# Designing a minibinder against ryncolin-4-like

The target is ryncolin-4-like, from Ostreidae.

Target sequence: MDGSTDFQGKKWADYARGNDAIHVLTKAGNQKLRIDVTRFSGVSGNATYSTFIVNNATNKYKLTIGGYKGSAGFKDNMSYHNGMYFSTTDSGNDQYGSNCAEKFGNGWWFNQCHRSNLNGKDYRKPSSAFNALTWYKWSDKNLHGHLKSAQMMIKPK

Starting binder: EEVFSADNVWLFIKRNDLVFIASSSSGDEIAFSSESEPKDKIEILEVTDDYIKFEYNGKKYKLRLR

The predicted pose of the binder on its target:
């Protein structure tokens, strides 16, 4: 009992309900994605993606994402994941070949492996662990992209 | 059964699951837990091309996709 949030969805079945919902919400292309993040120092950043589409289960919830706009000094760490299938600890569909999801312990649109991991572990305190909630090269010094918090939102265009 | 339109709401996602819905047009919100503890999770009941039905705190809701 480490006091952290304990939803640690690991397997394909753990993500199916939510990903099916996100698929039907996004398939027509009429929604955009907003991401808000905060460092442990209190600095905030945000991104908006005017293209955010998640495919159906048969197509492994493939991500289509683009049209980045971000707050000053923020980074586009979702385009690295554009076109990736969703992977889980029991269903590896990444470009790495050794199942990044198993290594990181969560489901995500892994590539080789990631530049963002917004399903990463919430350590609830500063940590250098690479499996943490992550936005690459955007964190407090020596935290390897580890964030205090992240929020994903789907909004009408 | 309360009904929302996807054109009028912000939909909050945590761990690739819907966790919170806020109305953008009326200022009314249905607050679902977005905290680290899963006390007030949405239970998705049905997903179709036209709507999502879900349950929250024993009440049923419908989110229209158009």
């Amino acid at each position: 009992m480490d006091g952290s949030t304990d939803f640690q969805g690991k397997k394909w079945a753990d993500y199916a309900r939510g990903n099916d919902a996100i698929h039907v919400l996004t398939k027509a292309g009429n929604q955009k994605l907003r991401i808000d993040v905060t460092r442990f120092s209190g600095v905030s950043g945000n991104a908006t993606y005017s293209t955010f589409i998640v495919n159906n289960a048969t197509n492994k919830y493939k991500l289509t994402i683009g049209g980045y706009k971000g707050s000053a000094g923020f980074k586009d760490n979702m385009s690295y994941h554009n076109g990736m299938y969703f992977s889980t600890t029991d269903s590896g569909n990444d470009q790495y070949g050794s199942n990044c999801a198993e290594k990181f312990g969560n489901g995500w649109w892994f590539n080789q492996c990631h530049r963002s991991n917004l399903n990463g572990k919430d350590y609830r305190k500063p940590s250098s662990a690479f499996n943490a909630l992550t936005w690459y090269k955007w964190s407090d010094k020596n935290l390897h992209g580890h964030l205090k918090s992240a929020q994903m939102m789907i909004k009408p265009k | 059964e309360e009904v929302f339109s996807a054109d009028n709401v912000w939909l909050f996602i945590k761990r690739n699951d819907l966790v919170f819905i806020a109305s953008s047009s009326s200022g009314d919100e249905i607050a679902f837990s977005s905290e680290s503890e899963p006390k007030d999770k949405i239970e998705i009941l049905e997903v179709t091309d036209d709507y999502i039905k879900f349950e929250y705190n024993g009440k049923k809701y419908k989110l229209r996709l158009r």

All structures and binding effects described here are computed predictions, not measurements.

## 1. N8I + E43Y

Problem: Does N8I + E43Y gain or lose affinity compared with the parent, the best design so far (here, the starting binder)?

Solution: It loses a great deal of predicted affinity, so the parent stays. The binder's strand residue Glu43 forms a salt bridge with target Arg17, which uncharged tyrosine cannot replace. In a binder loop, Asn8 grazes target Pro156, whereas isoleucine finds no lasting contact. Either substitution could be responsible.

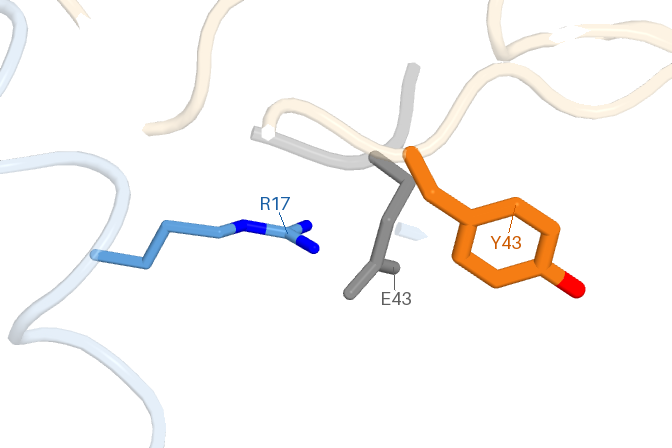
E43Y beside target Arg17, with the old side chain gray, the new one orange and target residues blue. Here and below, any dashes link polar atoms that lie close in one sampled model; the text follows the consensus of the predictions, so the two can differ.

## 2. R15G + D17I

Problem: Tell me plainly, does R15G + D17I help or harm binding?

Solution: It harms predicted binding. The binder's loop residue Arg15 hydrogen-bonds to the backbone of target Phe7 and, through its own backbone, to target Asn119. Glycine keeps neither bond. On the adjoining strand, Ile17 loses the contact Asp17 makes with target Gly18, and the binder moves.

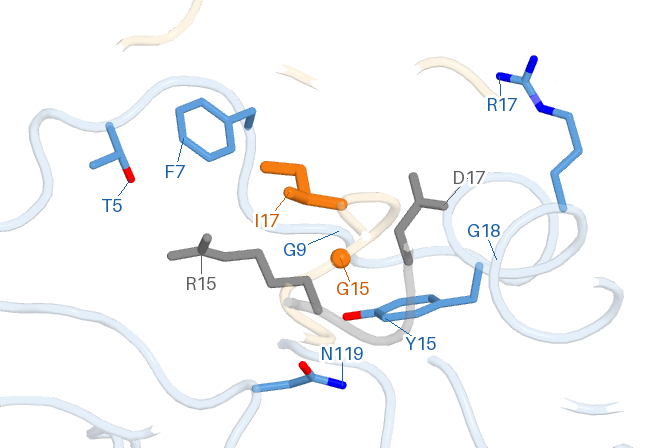
R15G + D17I, with target Phe7, Tyr15, Gly18 and Asn119.

## 3. N16E

Problem: How does N16E alter the interaction with the target?

Solution: The predicted interaction is greatly diminished. The binder's loop residue Asn16 rests against target Tyr15 and Phe86 and hydrogen-bonds to target Asn19 and Asn119. With glutamate, the binder cannot be placed reliably. A longer, charged side chain that cannot donate hydrogen bonds probably fits this site poorly.

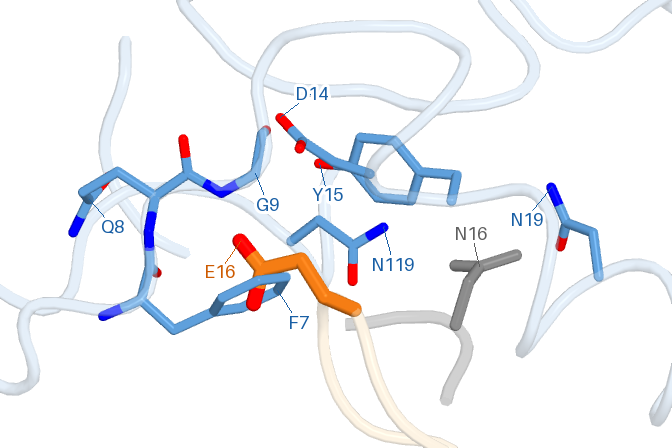
N16E laid onto the parent's pose, near target Tyr15, Asn19 and Asn119.

## 4. N8D

Problem: Does N8D improve binding?

Solution: No, it is predicted to make binding much worse. The loop's faint contact with target Pro156 disappears, and binder Ile13 loses its backbone bond to target Gln151. Both replacements of Asn8 have fared badly, perhaps because it shapes the loop; its own contact explains little.

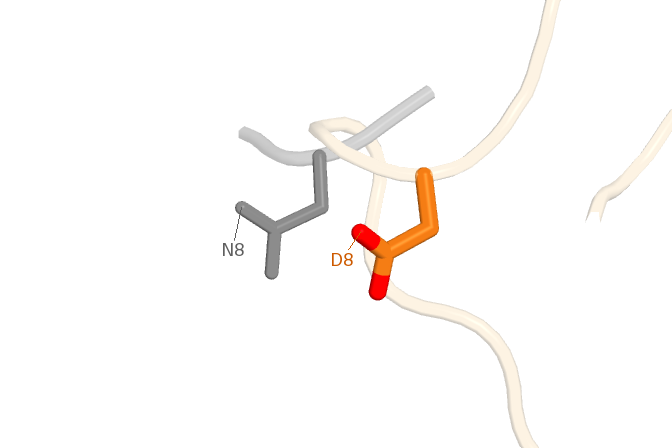
N8D, with no target residue close enough to draw.

## 5. E29M

Problem: Explain whether the E29M variant gains or loses affinity.

Solution: It loses heavily in predicted affinity. Neither residue at this binder loop position holds a contact with the target. Binder Ile13 and Arg15 lose hydrogen bonds elsewhere, but the contacts do not reveal why.

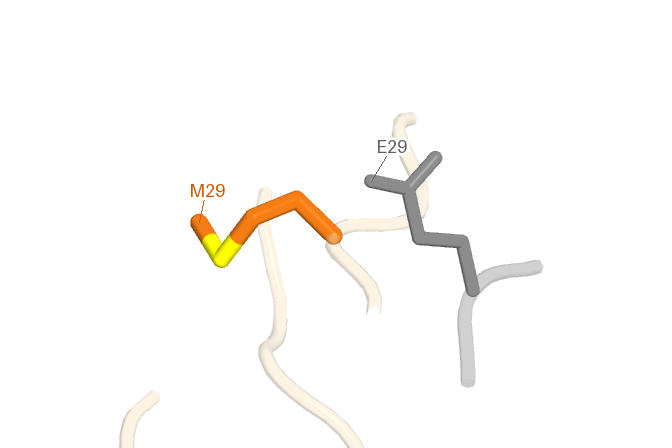
E29M, with the old binder laid onto the new pose and no target residue nearby.

## 6. F12Y + F54L

Problem: Does F12Y + F54L help or harm?

Solution: It helps predicted binding, and this design becomes the parent. Binder Tyr12, on the strand that pairs with the target, lies against target Gln151 and Met153 as phenylalanine does. It keeps the flat ring and adds a hydroxyl, with no new hydrogen bond evident. Position 54, on another strand, stays out of contact, so the source of the gain is unclear.

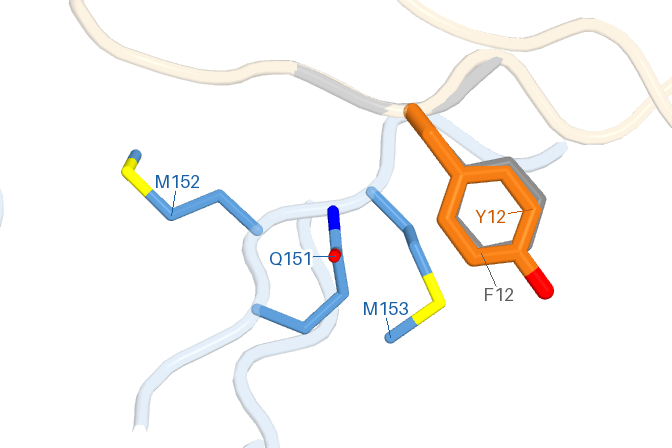
F12Y beside target Gln151, Met152 and Met153.

## 7. D49R + R66S

Problem: State how D49R + R66S alters the interaction.

Solution: The modelled interaction is sharply diminished. The binder's loop residue Asp49 forms a salt bridge with target Lys27. Arginine brings a like charge instead, a plausible reason that the bridge vanishes and the binder repositions. At the binder's end, serine also gives up Arg66's light contact with target Asn30.

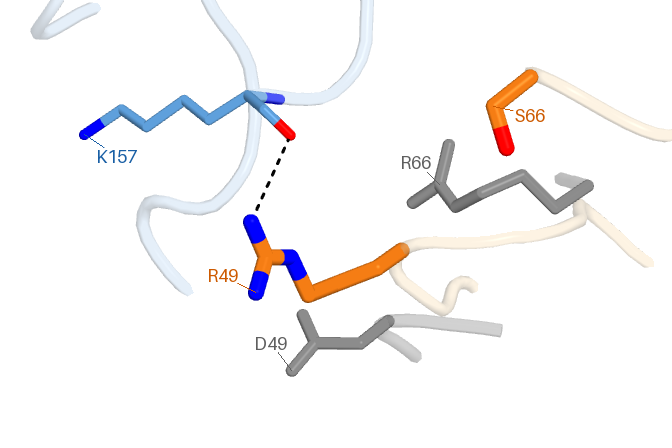
D49R + R66S near target Lys157, with the old binder laid onto the new pose.

## 8. L65I

Problem: Does L65I improve binding?

Solution: Yes, predicted binding improves, and Ile65 is carried forward. Both side chains at this binder loop position nestle against Val24 and Leu25 on a target helix. Isoleucine branches closer to the backbone and may fit this hydrophobic patch better. Binder Leu18 also regains contact with target Leu25.

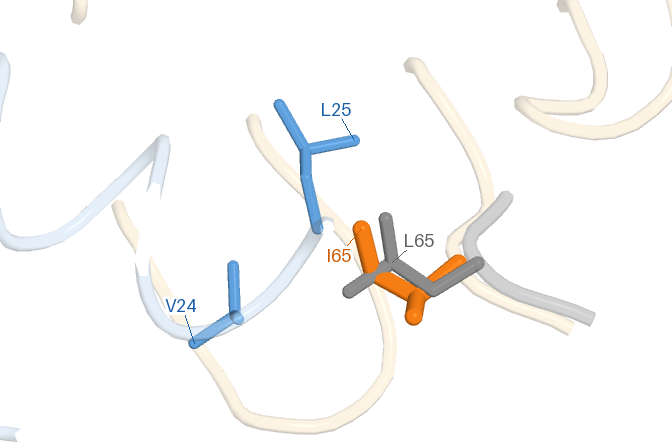
L65I against target Val24 and Leu25.

## 9. Y12F + R15G

Problem: Does the Y12F + R15G variant gain or lose affinity?

Solution: It loses much of its computed affinity. Binder Phe12 still covers target Gln151 and Met153, but Gly15 lacks Arg15's contact with target Gln8 and its backbone bond to Asn119. The binder shifts, and its Asn16 releases target Tyr15 and Asn19. Glycine may leave the loop too flexible, though the reversal at position 12 could contribute.

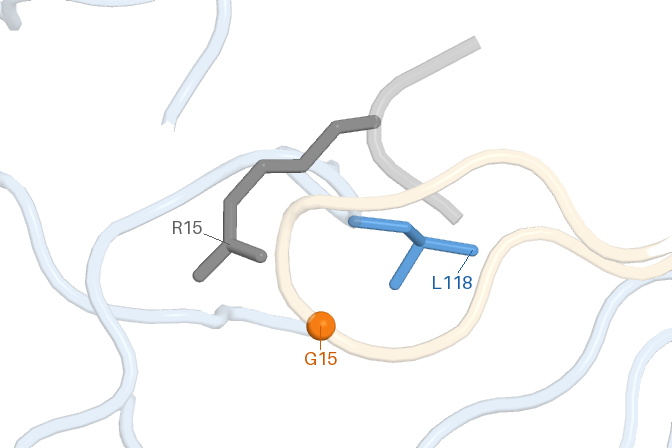
R15G near target Leu118, with the old binder laid onto the new pose.

## 10. Y12M + I13K

Problem: Put plainly, does Y12M + I13K help or harm?

Solution: It does great harm to predicted binding. Binder Met12 keeps tyrosine's partners. Next along the strand, Ile13 sits among target Ile22, Met152 and Ile154, a greasy pocket likely to disfavor a charge. Lysine retains only Met152 of these and reaches to target Asn119, while the displaced binder loses hydrogen bonds from Arg15 and Asn16.

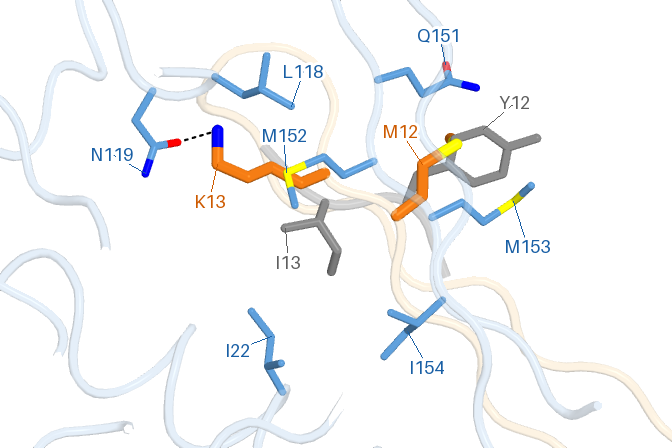
Y12M + I13K among target Ile22, Asn119 and Gln151 through Ile154.

## 11. A6W + Y12V

Problem: How does A6W + Y12V alter the interaction?

Solution: It is expected to be greatly diminished. The binder's loop residue Ala6 skims target Leu25, Gln31 and Pro156, but bulky tryptophan settles against none of them. Binder Val12 still meets target Gln151 and Met153, though with less surface to offer than a ring. The two effects cannot be separated.

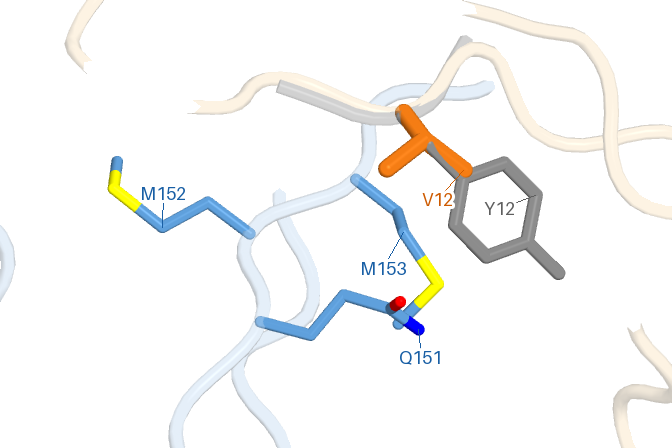
Y12V beside target Gln151, Met152 and Met153.

## 12. A6K + F20G

Problem: Does A6K + F20G improve binding?

Solution: Yes, predicted binding improves, giving a new parent. Where alanine only skims the surface, binder Lys6 lies along target Leu25 and hydrogen-bonds to Asn30. A long hydrocarbon stem with a polar tip seems suited to this mixed site. Strand position 20 has no lasting target contact either way, but F20G could act through the binder's fold.

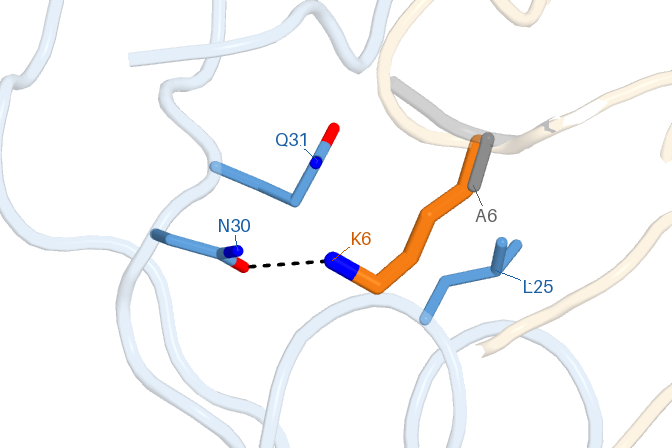
A6K with target Leu25, Asn30 and Gln31.

## 13. K6L + R15G

Problem: Explain whether K6L + R15G gains or loses affinity.

Solution: It loses predicted affinity. Binder Leu6 has no polar tip for target Asn30 and also leaves Leu25. Binder Arg15 only brushes target Phe7, Tyr15 and Asn119 in this parent, as does glycine. The binder moves, as in every design with Gly15, although that substitution never appears alone.

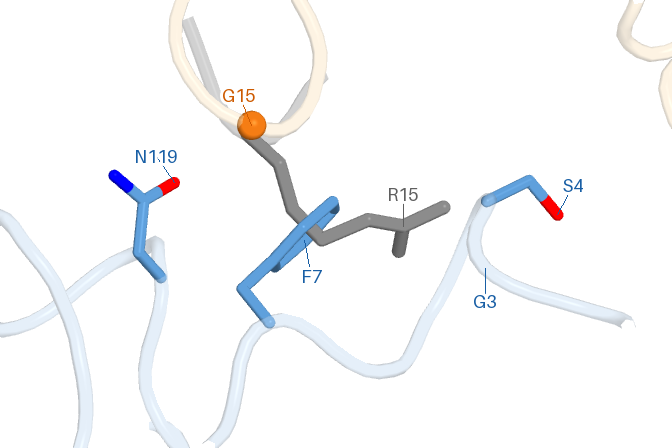
R15G near target Gly3, Ser4, Phe7 and Asn119.

## 14. Y12L + L63Y

Problem: Does Y12L + L63Y help or harm binding?

Solution: The prediction is that it harms binding badly. On the binder's last strand, Tyr63 keeps leucine's contact with target Leu25, reaches Pro156, and hydrogen-bonds to Gln31 and the Ile154 backbone. Yet the binder is displaced, and its Lys6 loses both partners. The larger ring may crowd that corner, or position 12 may miss its ring, although leucine there meets the same target residues.

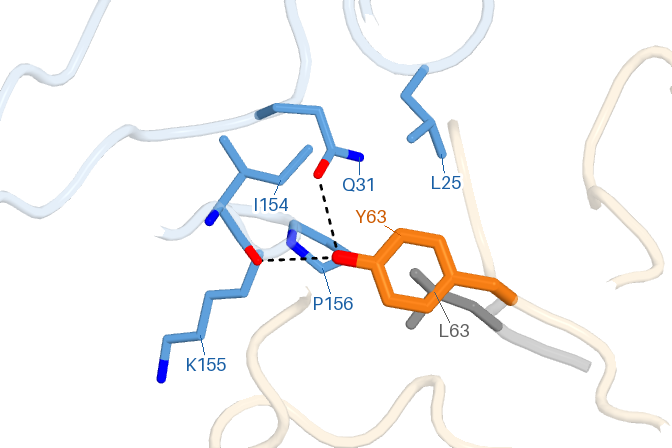
L63Y near target Leu25, Gln31, Ile154 and Pro156, with the old binder laid onto the new pose.

## 15. I13F + V47Y

Problem: State how I13F + V47Y alters the interaction.

Solution: The computed interaction is much diminished. Binder Phe13 still reaches target Ile22 and Ile154, but loses the packing against Met152 and the backbone bond to Gln151. The binder's strand residue Val47 fits against target Asp20, Ala21 and Val24, whereas tyrosine keeps only Val24. Either ring may be too large for its site.

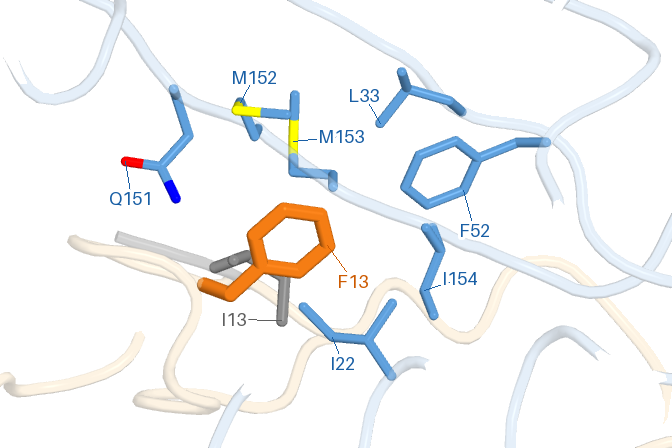
I13F among target Ile22, Phe52, Met152 and Ile154.

## 16. K6I + T48I

Problem: Does K6I + T48I improve binding?

Solution: No, it makes predicted binding worse. Binder Ile6 loses lysine's hold on target Leu25 and Asn30, echoing the result with leucine. At strand position 48, isoleucine drops threonine's faint contact with target Val24. The binder also sits differently, and either substitution could be the cause.

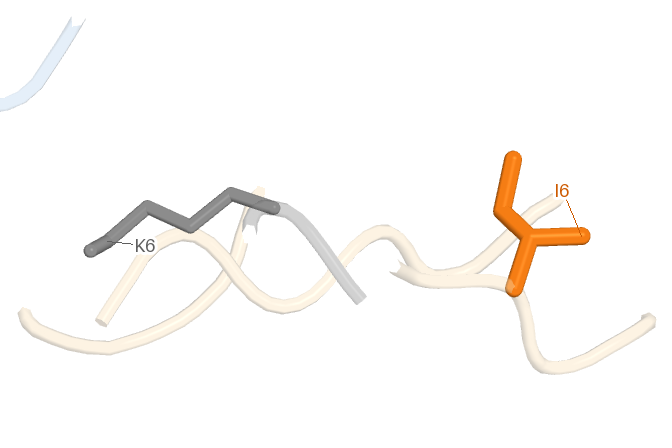
K6I, with the old binder laid onto the new pose and no target residue in range.

## 17. K6R + D49E

Problem: Does K6R + D49E gain or lose affinity?

Solution: Neither; predicted affinity is about conserved, and the parent stays. Binder Arg6 lies against target Leu25 and Gln31, trading the Asn30 hydrogen bond for one to the Leu25 backbone. Binder Glu49 preserves the salt bridge with target Lys27. Keeping each charge appears to keep each role.

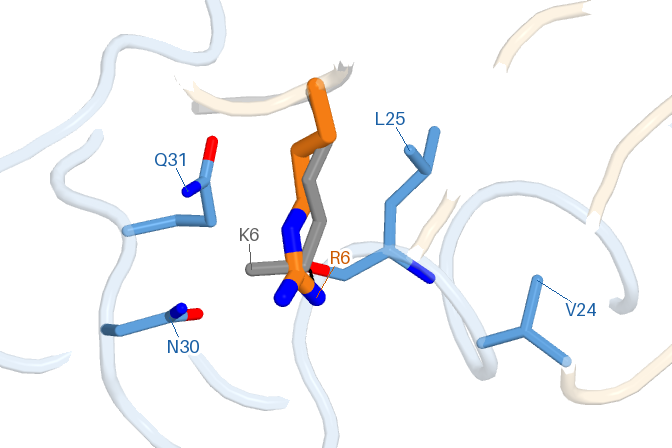
K6R with target Val24, Leu25, Asn30 and Gln31.

## 18. K41Q + T48V

Problem: Tell me plainly, does K41Q + T48V help or harm?

Solution: It helps predicted binding, and both substitutions are kept. Binder loop position 41 loses a charge but is out of contact either way. Binder Val48, similar in shape to threonine, likewise only grazes target Val24. The contacts do not account for the gain.

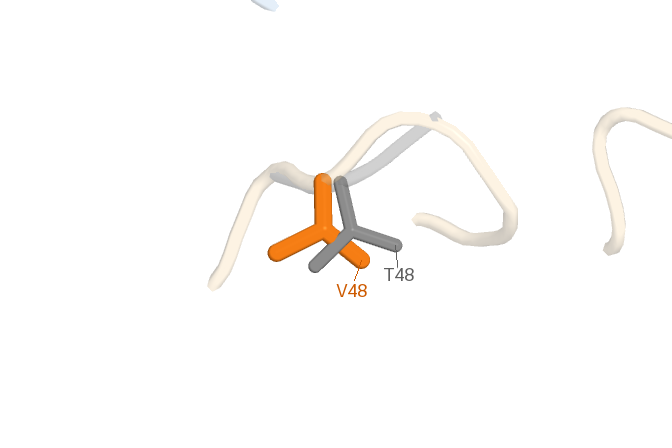
T48V, with no target residue near enough to show.

## 19. K6S + I44Q

Problem: How does K6S + I44Q alter the interaction?

Solution: The predicted interaction is severely diminished. Binder Ser6, probably too short to span target Leu25 and Asn30, meets Lys157 instead. The binder's strand residue Ile44 leans on target Arg17 and bonds to it through its backbone; glutamine does neither. As the binder shifts, its Asp49 also loses target Lys27.

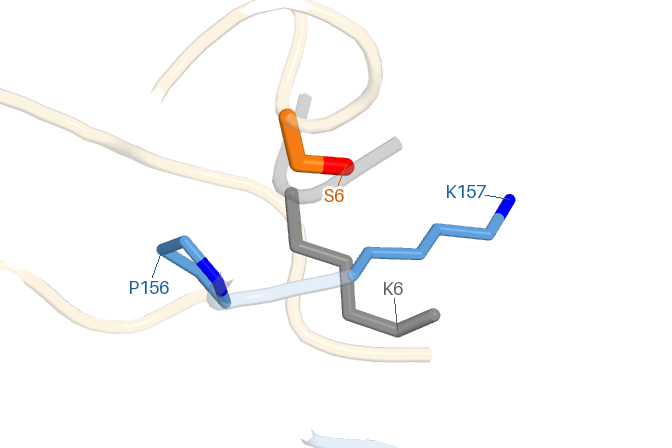
K6S near target Pro156 and Lys157, with the old binder laid onto the new pose.

## What the target wants from a binder

The best design overall is design 18, carrying A6K + F12Y + F20G + K41Q + T48V + F54L + L65I. Its interface is confidently modelled, and it is predicted to bind far better than the starting binder.

Final binder: EEVFSKDNVWLYIKRNDLVGIASSSSGDEIAFSSESEPKDQIEILEVVDDYIKLEYNGKKYKLRIR

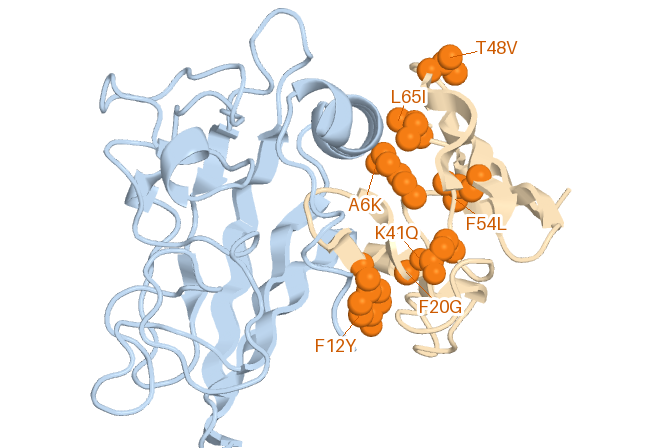
The final complex, with the target pale blue, the binder pale orange and side chains that differ from the start as orange spheres.

The predictions favor a binder strand that pairs, through the backbone of Leu11 and Ile13, with target Ile154 and Met152. Along it, they favor isoleucine at 13 for the hydrophobic pocket and tyrosine at 12 over target Gln151 and Met153, with Trp10 against target Lys155. Medium-sized aliphatic side chains, the binder's Leu11, Val47, Ile52 and Ile65, cover the target helix around Val24 and Leu25.

Around this core, the favored binder has Asn16 bonding to target Asn19 and Asn119, an acid at 49 for target Lys27, and lysine or arginine at 6. Its Ile44 and Leu45 backbones, with Glu43 in the starting design, engage target Arg17.

The predictions most clearly disfavor Glu16, Asp8 and Met29 in the binder, each tested alone. With less certainty, because they come in pairs, they argue against glycine at 15, a charge at 13, a positive charge at 49, large rings at 13, 47 or 63, and short or purely hydrophobic side chains at 6.